Target, a phospholipase/carboxylesterase/thioesterase domain-containing protein from flowering plants (Mesangiospermae): MKNFLVTFGRIYGVIKLGIGGFSMGAATSLYCATCFIHGKYENGDLYPTNLSAVVGLSGWLPCSKNLKAKIERHDEVARRVASLPILLCHGKGDDVVPYKLGEKSALALSSNGFENMTFKSYNGLGHYTIPEEMEDVCTWLTSKLGLDSR

Starting minibinder, 81 residues: EKYAKDFVKFFRKLSKKFGGLFVILSPASENKEEEKEVIKAIIKFLKKRLKEVEKNKDSKHIIEVVKIQLSLYERFLKRLS

Predicted complex (target, then binder):
């Protein structure tokens, strides 16, 4: 993963990277986002591209207990946390990943300084996606990744 | 042409490696026609992959993720048109 991003970035310039998932994949995407908020390799070199967007569909935030400690260690990390766009979408009728777990995840993110986090809920939606949700995701991604100016 | 081919190859590797996730890349191209060609190539790949995952009866989760990716890129292309 990291090696491909660095190589591609050197050859073709900066790219904007978004990551997301549905259900367990959404949880994985959120976890990865909390791990990549440093934006640097161990030796202090900057990544050639930062994570520009995170989308979680019908998921949850794992391992939230350690989140505050990770953020409070570095001013640069706090700045990245505040600016990282995150979209969480969840159906109020979801009985597989309960809606309250999605809502709790959104609150955990916003209380830990993820100020560019958006939570969208959908009445009557269960554990699946619908066209309205997908259009909302597309609109949001277009804005956050700069696709609307093209 | 080389840029679009390399971008699609890179996208395919990421998509396979992150099976349960979807990856969205914004091409760093100054040429709108080249960007459209990249997006069209990604859509072609995702349509082929959707047929593969449905035919092989891969997990519902993987099928849903590929459908989500395809829907997003088709909507991106529509907005560029």
């Amino acid at each position: 993963m990291k090696n491909f991003l660095v190589t591609f970035g050197r050859i073709y310039g900066v790219i904007k990277l978004g990551i997301g998932g549905f259900s367990m994949g959404a949880a994985t995407s959120l976890y990865c986002a909390t791990c990549f908020i440093h934006g640097k390799y161990e030796n202090g070199d900057l990544y050639p591209t930062n994570l520009s967007a995170v989308v979680g569909l019908s998921g949850w935030l794992p391992c939230s207990k350690n989140l505050k400690a990770k953020i409070e260690r570095h001013d640069e990390v706090a700045r990245r946390v505040a600016s990282l766009p995150i979209l969480l979408c969840h159906g109020k009728g979801d009985d597989v990943v309960p809606y309250k777990l999605g809502e709790k995840s959104a609150l955990a993110l916003s209380s830990n300084g993820f100020e560019n986090m958006t939570f969208k809920s959908y009445n009557g939606l269960g554990h699946y996606t619908i066209p309205e949700e997908m259009e909302d995701v597309c609109t949001w991604l277009t804005s956050k990744l700069g696709l609307d100016s093209r | 042409e080389k840029y679009a081919k390399d971008f699609v190859k890179f996208f395919r590797k990421l998509s396979k490696k992150f099976g349960g996730l979807f990856v969205i890349l914004s091409p760093a191209s100054e040429n709108k026609e080249e960007e459209k060609e990249v997006i069209k190539a990604i859509i072609k790949f995702l349509k082929k992959r959707l047929k593969e995952v449905e035919k092989n009866k891969d997990s519902k989760h993987i099928i849903e993720v590929v459908k989500i990716q395809l829907s997003l890129y088709e909507r991106f292309l529509k907005r560029l048109s």

The site is a largely hydrophobic strand flanked by helices. The binder's strand pairs with the target's backbone at Gly18 and Gly20. Its first helix lies against target Phe4, Phe8 and Tyr12, and its third follows the target helix bearing Met134, Cys138 and Leu141.

All structures and outcomes here are computed predictions, not laboratory measurements. Each design makes substitutions in the reference, the best binder so far.

Is Asp6Ala predicted to bring about stronger binding than the starting design's? Binder Asp6 packs against target Tyr12 and hydrogen-bonds to it.

Result: No; predicted binding is about the same. Alanine loses both interactions and only grazes target Phe8, so the hydrogen bond appears dispensable.

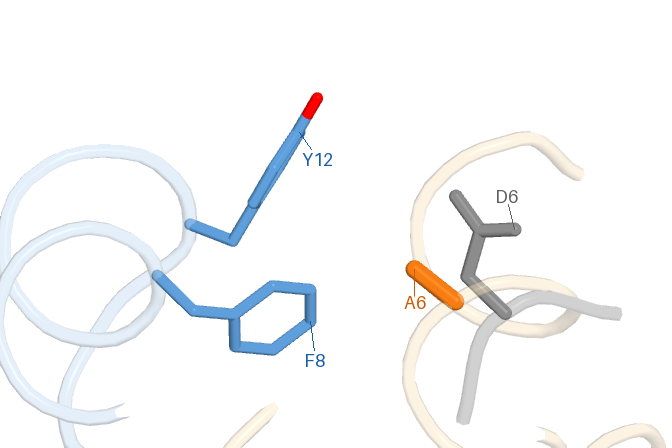
Asp6Ala beside target Phe8 and Tyr12, with the old side chain gray, the new one orange and target residues blue. The close-ups each come from a single predicted structure, whose polar contacts are dashed; a bond that most other predictions lack is treated as absent in the text.

Are Phe7Ile and Arg79Phe expected to strengthen the binder's hold? Binder Phe7 rests on target Phe8, while Arg79 forms a salt bridge to target Glu135, touches Cys138 and hydrogen-bonds to Thr139.

Result: No, predicted binding gets far weaker. The binder cannot be placed reliably. Losing an aromatic contact or putting a ring among polar partners could each contribute.

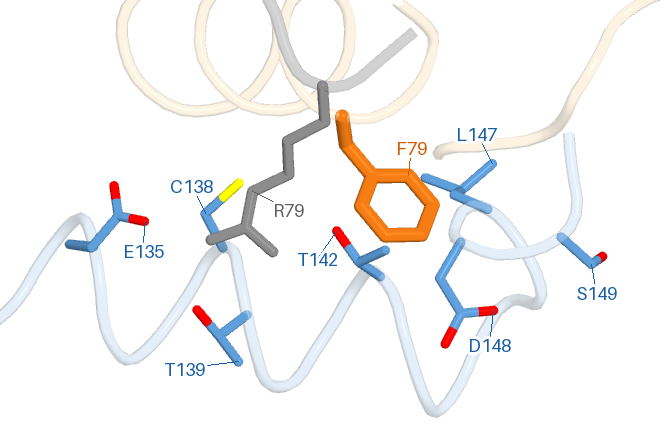
Arg79Phe, overlaid on the earlier pose, near target Glu135, Cys138 and Thr139.

Might the Glu64Lys variant be expected to bind more poorly? Binder Glu64 packs against target Phe22 and hydrogen-bonds to Thr129.

Result: No; binding should be similar. Lysine keeps the packing without the hydrogen bond, suggesting that neither that bond nor the negative charge is essential.

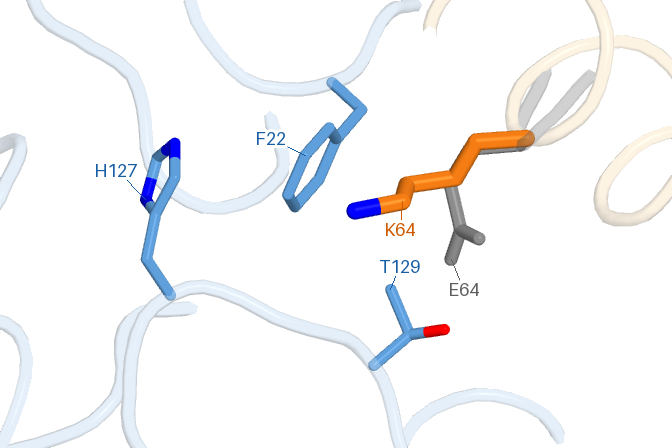
Glu64Lys with target Phe22, His127 and Thr129.

Do Ile24Gln and Ala28Leu bring about stronger predicted binding? Binder Ile24 pairs its backbone with target Gly18 and packs against Leu141 and Leu145; Ala28 touches target Val14.

Result: No, predicted binding weakens. The pose becomes uncertain. A polar amide plausibly suits the leucine patch poorly, though the added bulk at binder position 28 may also matter.

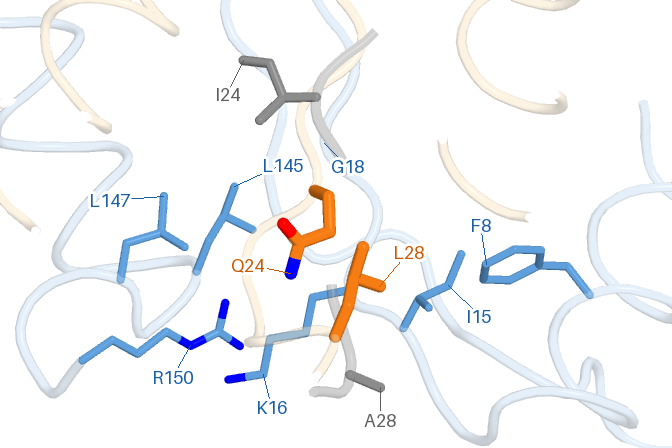
Ile24Gln and Ala28Leu, overlaid on the earlier pose, near target Lys16, Gly18 and Leu145.

Are Asp6Ile and Lys32Glu predicted to strengthen the hold? Binder Asp6 hydrogen-bonds to target Tyr12, and Lys32 brushes target Ser149 and Arg150.

Result: No, modelled binding stays roughly where it was. Isoleucine packs against target Phe8 and Tyr12, but binder Lys13 loses target Phe4. The glutamate scarcely reaches target Arg150, perhaps too little for their opposite charges to help.

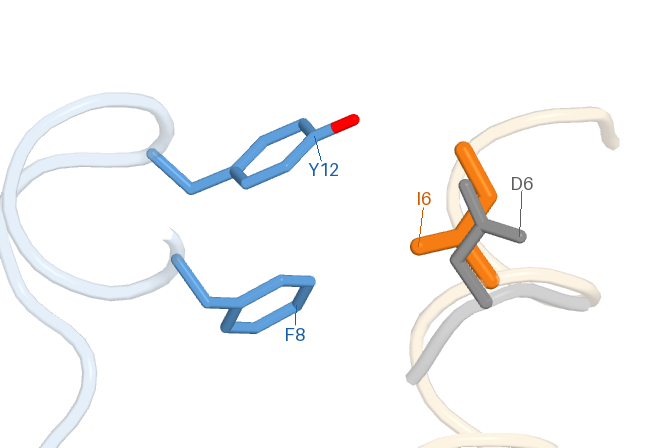
Asp6Ile with target Phe8 and Tyr12.

Might a design with Ala28Lys and Glu54Lys be expected to bind more poorly? Binder Ala28 sits against target Val14; Glu54 has no consistent contact.

Result: No; it should bind better, and it becomes the reference. Lys28 only skims target Tyr12 and Val14, and Lys54 makes no lasting contact, so the contacts leave the gain unexplained.

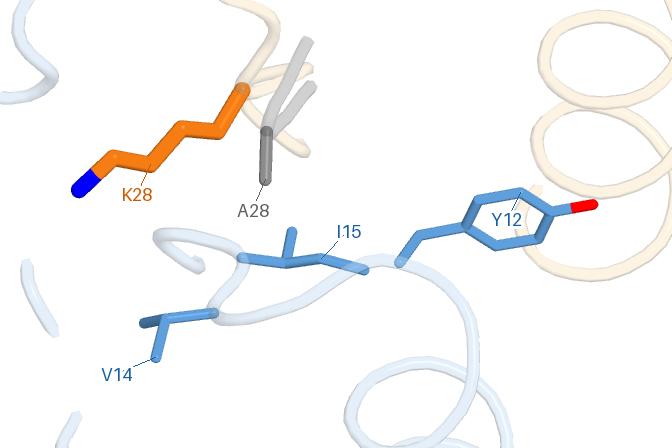
Ala28Lys with target Tyr12, Val14 and Ile15.

Do Tyr3Leu and Leu21Ile give stronger predicted binding than the reference's? Binder Tyr3 lies against target Phe8 and Tyr12, and Leu21 against target Gly25 and Thr28.

Result: No; predicted binding is on a par with the reference. Leu3 keeps no stable contact, while Ile21 touches target Met1 and Thr28. The tyrosine's packing seems expendable, unless the isoleucine compensates.

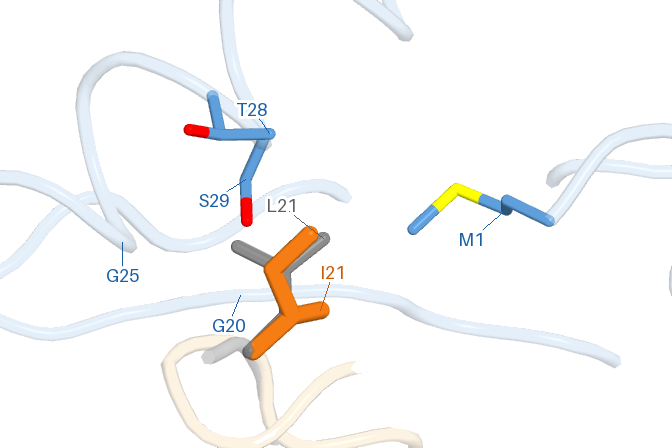
Leu21Ile with target Met1, Gly25 and Thr28.

Are Glu64Asp and Ser71Asp expected to strengthen the hold? In the reference, binder Glu64 packs against target Phe22, and Ser71 just reaches target Met134.

Result: Yes, they strengthen predicted binding, and both are kept. The shorter Asp64 withdraws from the target, while Asp71 settles against target Met134. That closer fit may help, but neither substitution is tested alone.

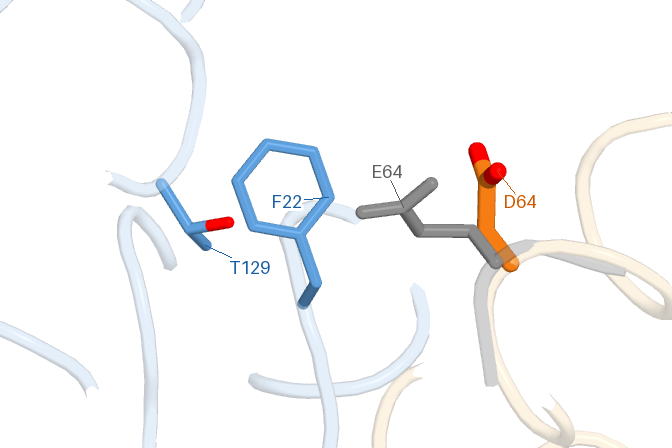
Glu64Asp with target Phe22 and Thr129.

Might the Ile24Asn variant be expected to bind more poorly? Binder Ile24 pairs with the backbone of target Gly18 and packs against Leu145.

Result: Yes, much poorer binding is expected. No dependable pose emerges. This lone substitution points to a need for a hydrophobic side chain here, probably because a buried amide gives up water without finding polar partners.

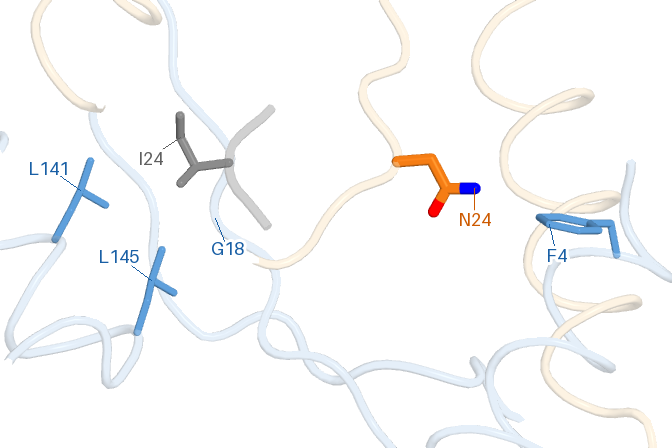
Ile24Asn, overlaid on the earlier pose, near target Gly18, Leu141 and Leu145.

Do Phe7Tyr and Phe76Tyr bring about stronger predicted binding? Binder Phe7 contacts target Phe8 and Ile15, and Phe76 nestles among target Cys138, Leu141 and Leu147.

Result: No, predicted binding weakens. The binder shifts, leaving Tyr7 with only target Phe8 and Tyr76 with only target Leu147. Despite new contacts elsewhere, its strand loses some packing. One or both hydroxyls may fit these nonpolar surroundings badly.

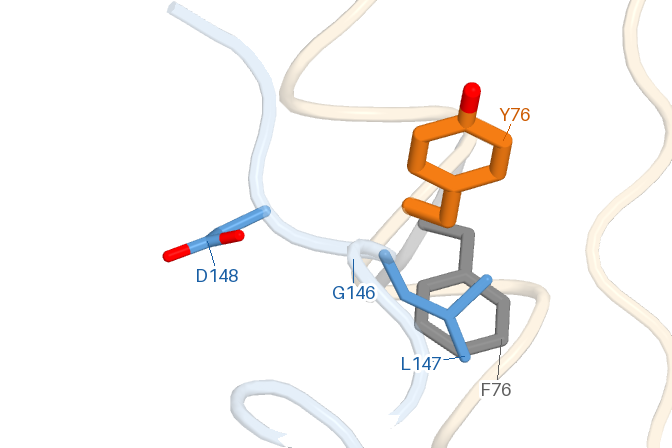
Phe76Tyr near target Gly146, Leu147 and Asp148, with the old binder overlaid on the new pose.

Are Ile24Leu and Arg79Asn predicted to strengthen the hold? Binder Ile24 contacts target Gly18 and Leu145; Arg79 makes polar links to target Glu135 and Thr139.

Result: No, computed binding hardly changes. Leucine preserves the backbone pairing and packs against target Leu141, apparently an adequate hydrophobic replacement. Asn79 merely grazes target Cys138 and Thr142, so the salt bridge looks optional.

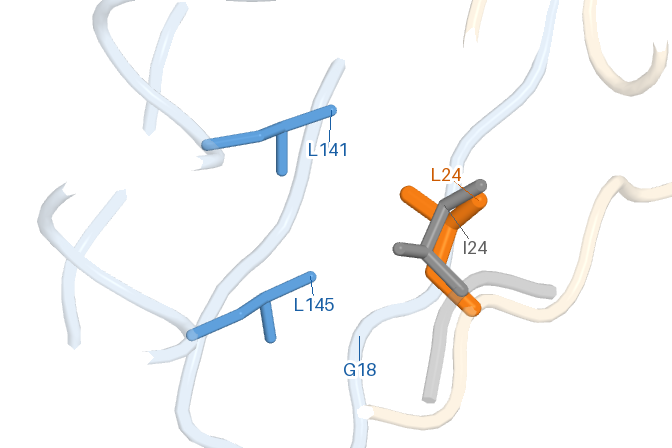
Ile24Leu with target Gly18, Leu141 and Leu145.

Might a design with Ile24Ser and Leu72Lys be expected to bind more poorly? Binder Ile24 covers target Gly18 and Leu145, and Leu72 fits among target Met134, Val137, Cys138 and Leu141.

Result: Yes, far poorer binding is expected. The binder's placement is unreliable. Serine repeats the polar pattern at position 24, and lysine would bring a charge into a hydrophobic cluster; either could be responsible.

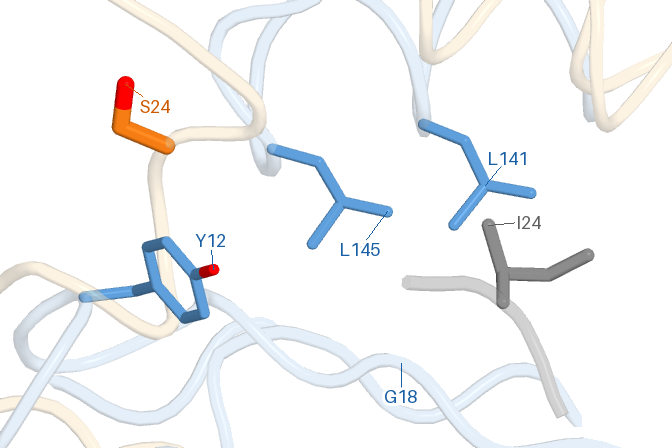
Ile24Ser, overlaid on the earlier pose, near target Gly18, Leu141 and Leu145.

Do Phe22Leu and Arg79Gln give stronger predicted binding? Binder Phe22 pairs with the backbone of target Gly20 and covers Gly21, Val55 and Leu57; Arg79 engages target Glu135, Cys138 and Thr139.

Result: No, predicted binding weakens greatly. No pose can be trusted. Since asparagine is tolerated at binder position 79, the lost ring is the likelier cause: glycines leave a flat, open surface that leucine may fill poorly.

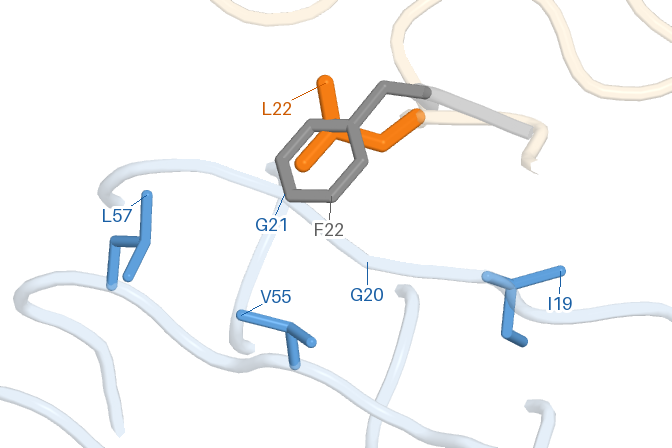
Phe22Leu with target Gly20, Gly21, Val55 and Leu57.

Are Phe10Lys and Phe76Leu expected to strengthen the hold? Binder Phe10 packs among target Phe4, Leu5, Phe8 and Ile15, and Phe76 among target Cys138, Leu141 and Leu147.

Result: No, predicted binding gets weaker. Lys10 touches only target Ile11, and Leu76 only target Cys138. Other first-helix residues pick up contacts, but these apparently cannot replace the packing of the rings.

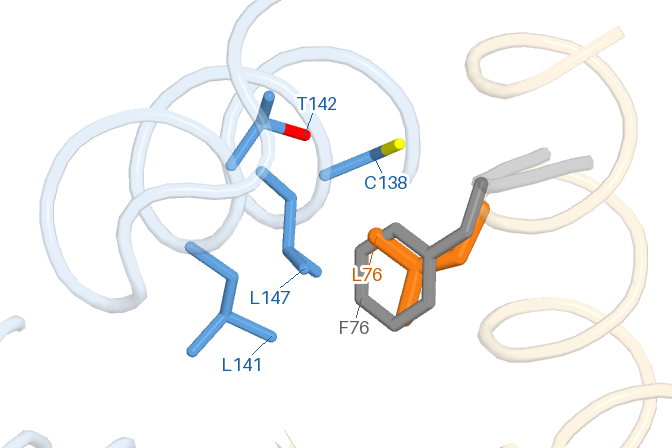
Phe76Leu with target Cys138, Leu141, Thr142 and Leu147.

Might a design with Val23Ile and Val65Gln be expected to bind more poorly? Binder Val23 lightly touches target Leu17 and Gly18; Val65 makes no persistent contact.

Result: No; it should bind better, and it becomes the reference. Ile23 packs against target Ile19, while Gln65 reaches target Gly21 and Phe22 and hydrogen-bonds to the latter's backbone. Either longer side chain could explain the gain, which comes despite binder Leu72 losing some packing.

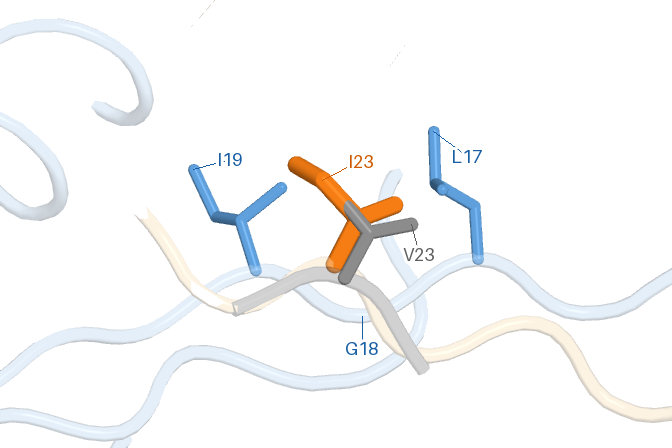
Val23Ile with target Leu17, Gly18 and Ile19.

Does Ser26Ala bring about stronger predicted binding? Binder Ser26 pairs its backbone with target Lys16 and hydrogen-bonds to target Arg150 and the backbone of Leu145.

Result: Yes, stronger binding is predicted, and the substitution is kept. Alanine gives up those bonds and packs against target Leu145 and Leu147. A small nonpolar group seems to suit these leucines better than a hydroxyl does.

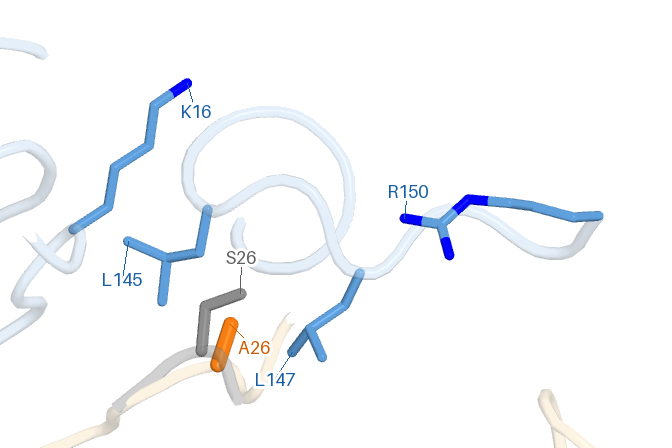
Ser26Ala with target Lys16, Leu145, Leu147 and Arg150.

This last design is the best overall, predicted to bind far better than the start, with a confidently modelled interface. It carries Val23Ile, Ser26Ala, Ala28Lys, Glu54Lys, Glu64Asp, Val65Gln and Ser71Asp.

Final binder: EKYAKDFVKFFRKLSKKFGGLFIILAPKSENKEEEKEVIKAIIKFLKKRLKEVKKNKDSKHIIDQVKIQLDLYERFLKRLS

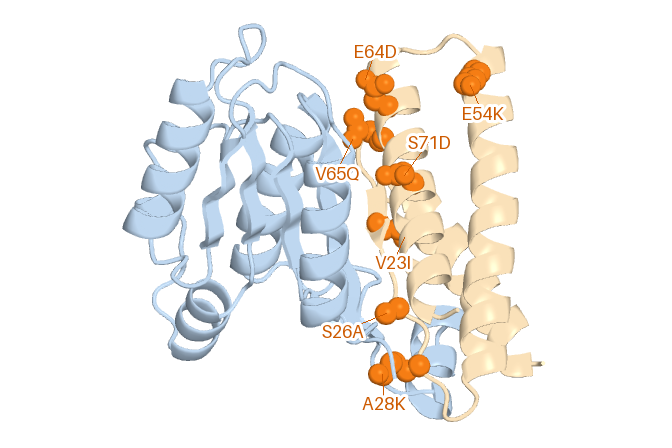
The final complex, target pale blue and binder pale orange, with side chains that differ from the start as orange spheres.

The predictions favor a binder strand paired with target Gly18 and Gly20 and surrounded by hydrophobic packing. The clearest preferences are isoleucine or leucine at binder position 24 and alanine over serine at 26, both beside target Leu145. Paired substitutions suggest keeping binder Phe22 over the target's glycines, Phe7 and Phe10 against target Phe8, and Leu72 and Phe76 against target Cys138 and Leu141. Binder Ile23 and Gln65 are favored together, adding packing and a hydrogen bond to the target's backbone.

The polar contacts of binder Asp6, Glu64 and Arg79 appear more negotiable. What the predictions disfavor is a polar side chain at position 24 and, less certainly, added charges, added hydroxyls or lost aromatic rings in the other hydrophobic patches.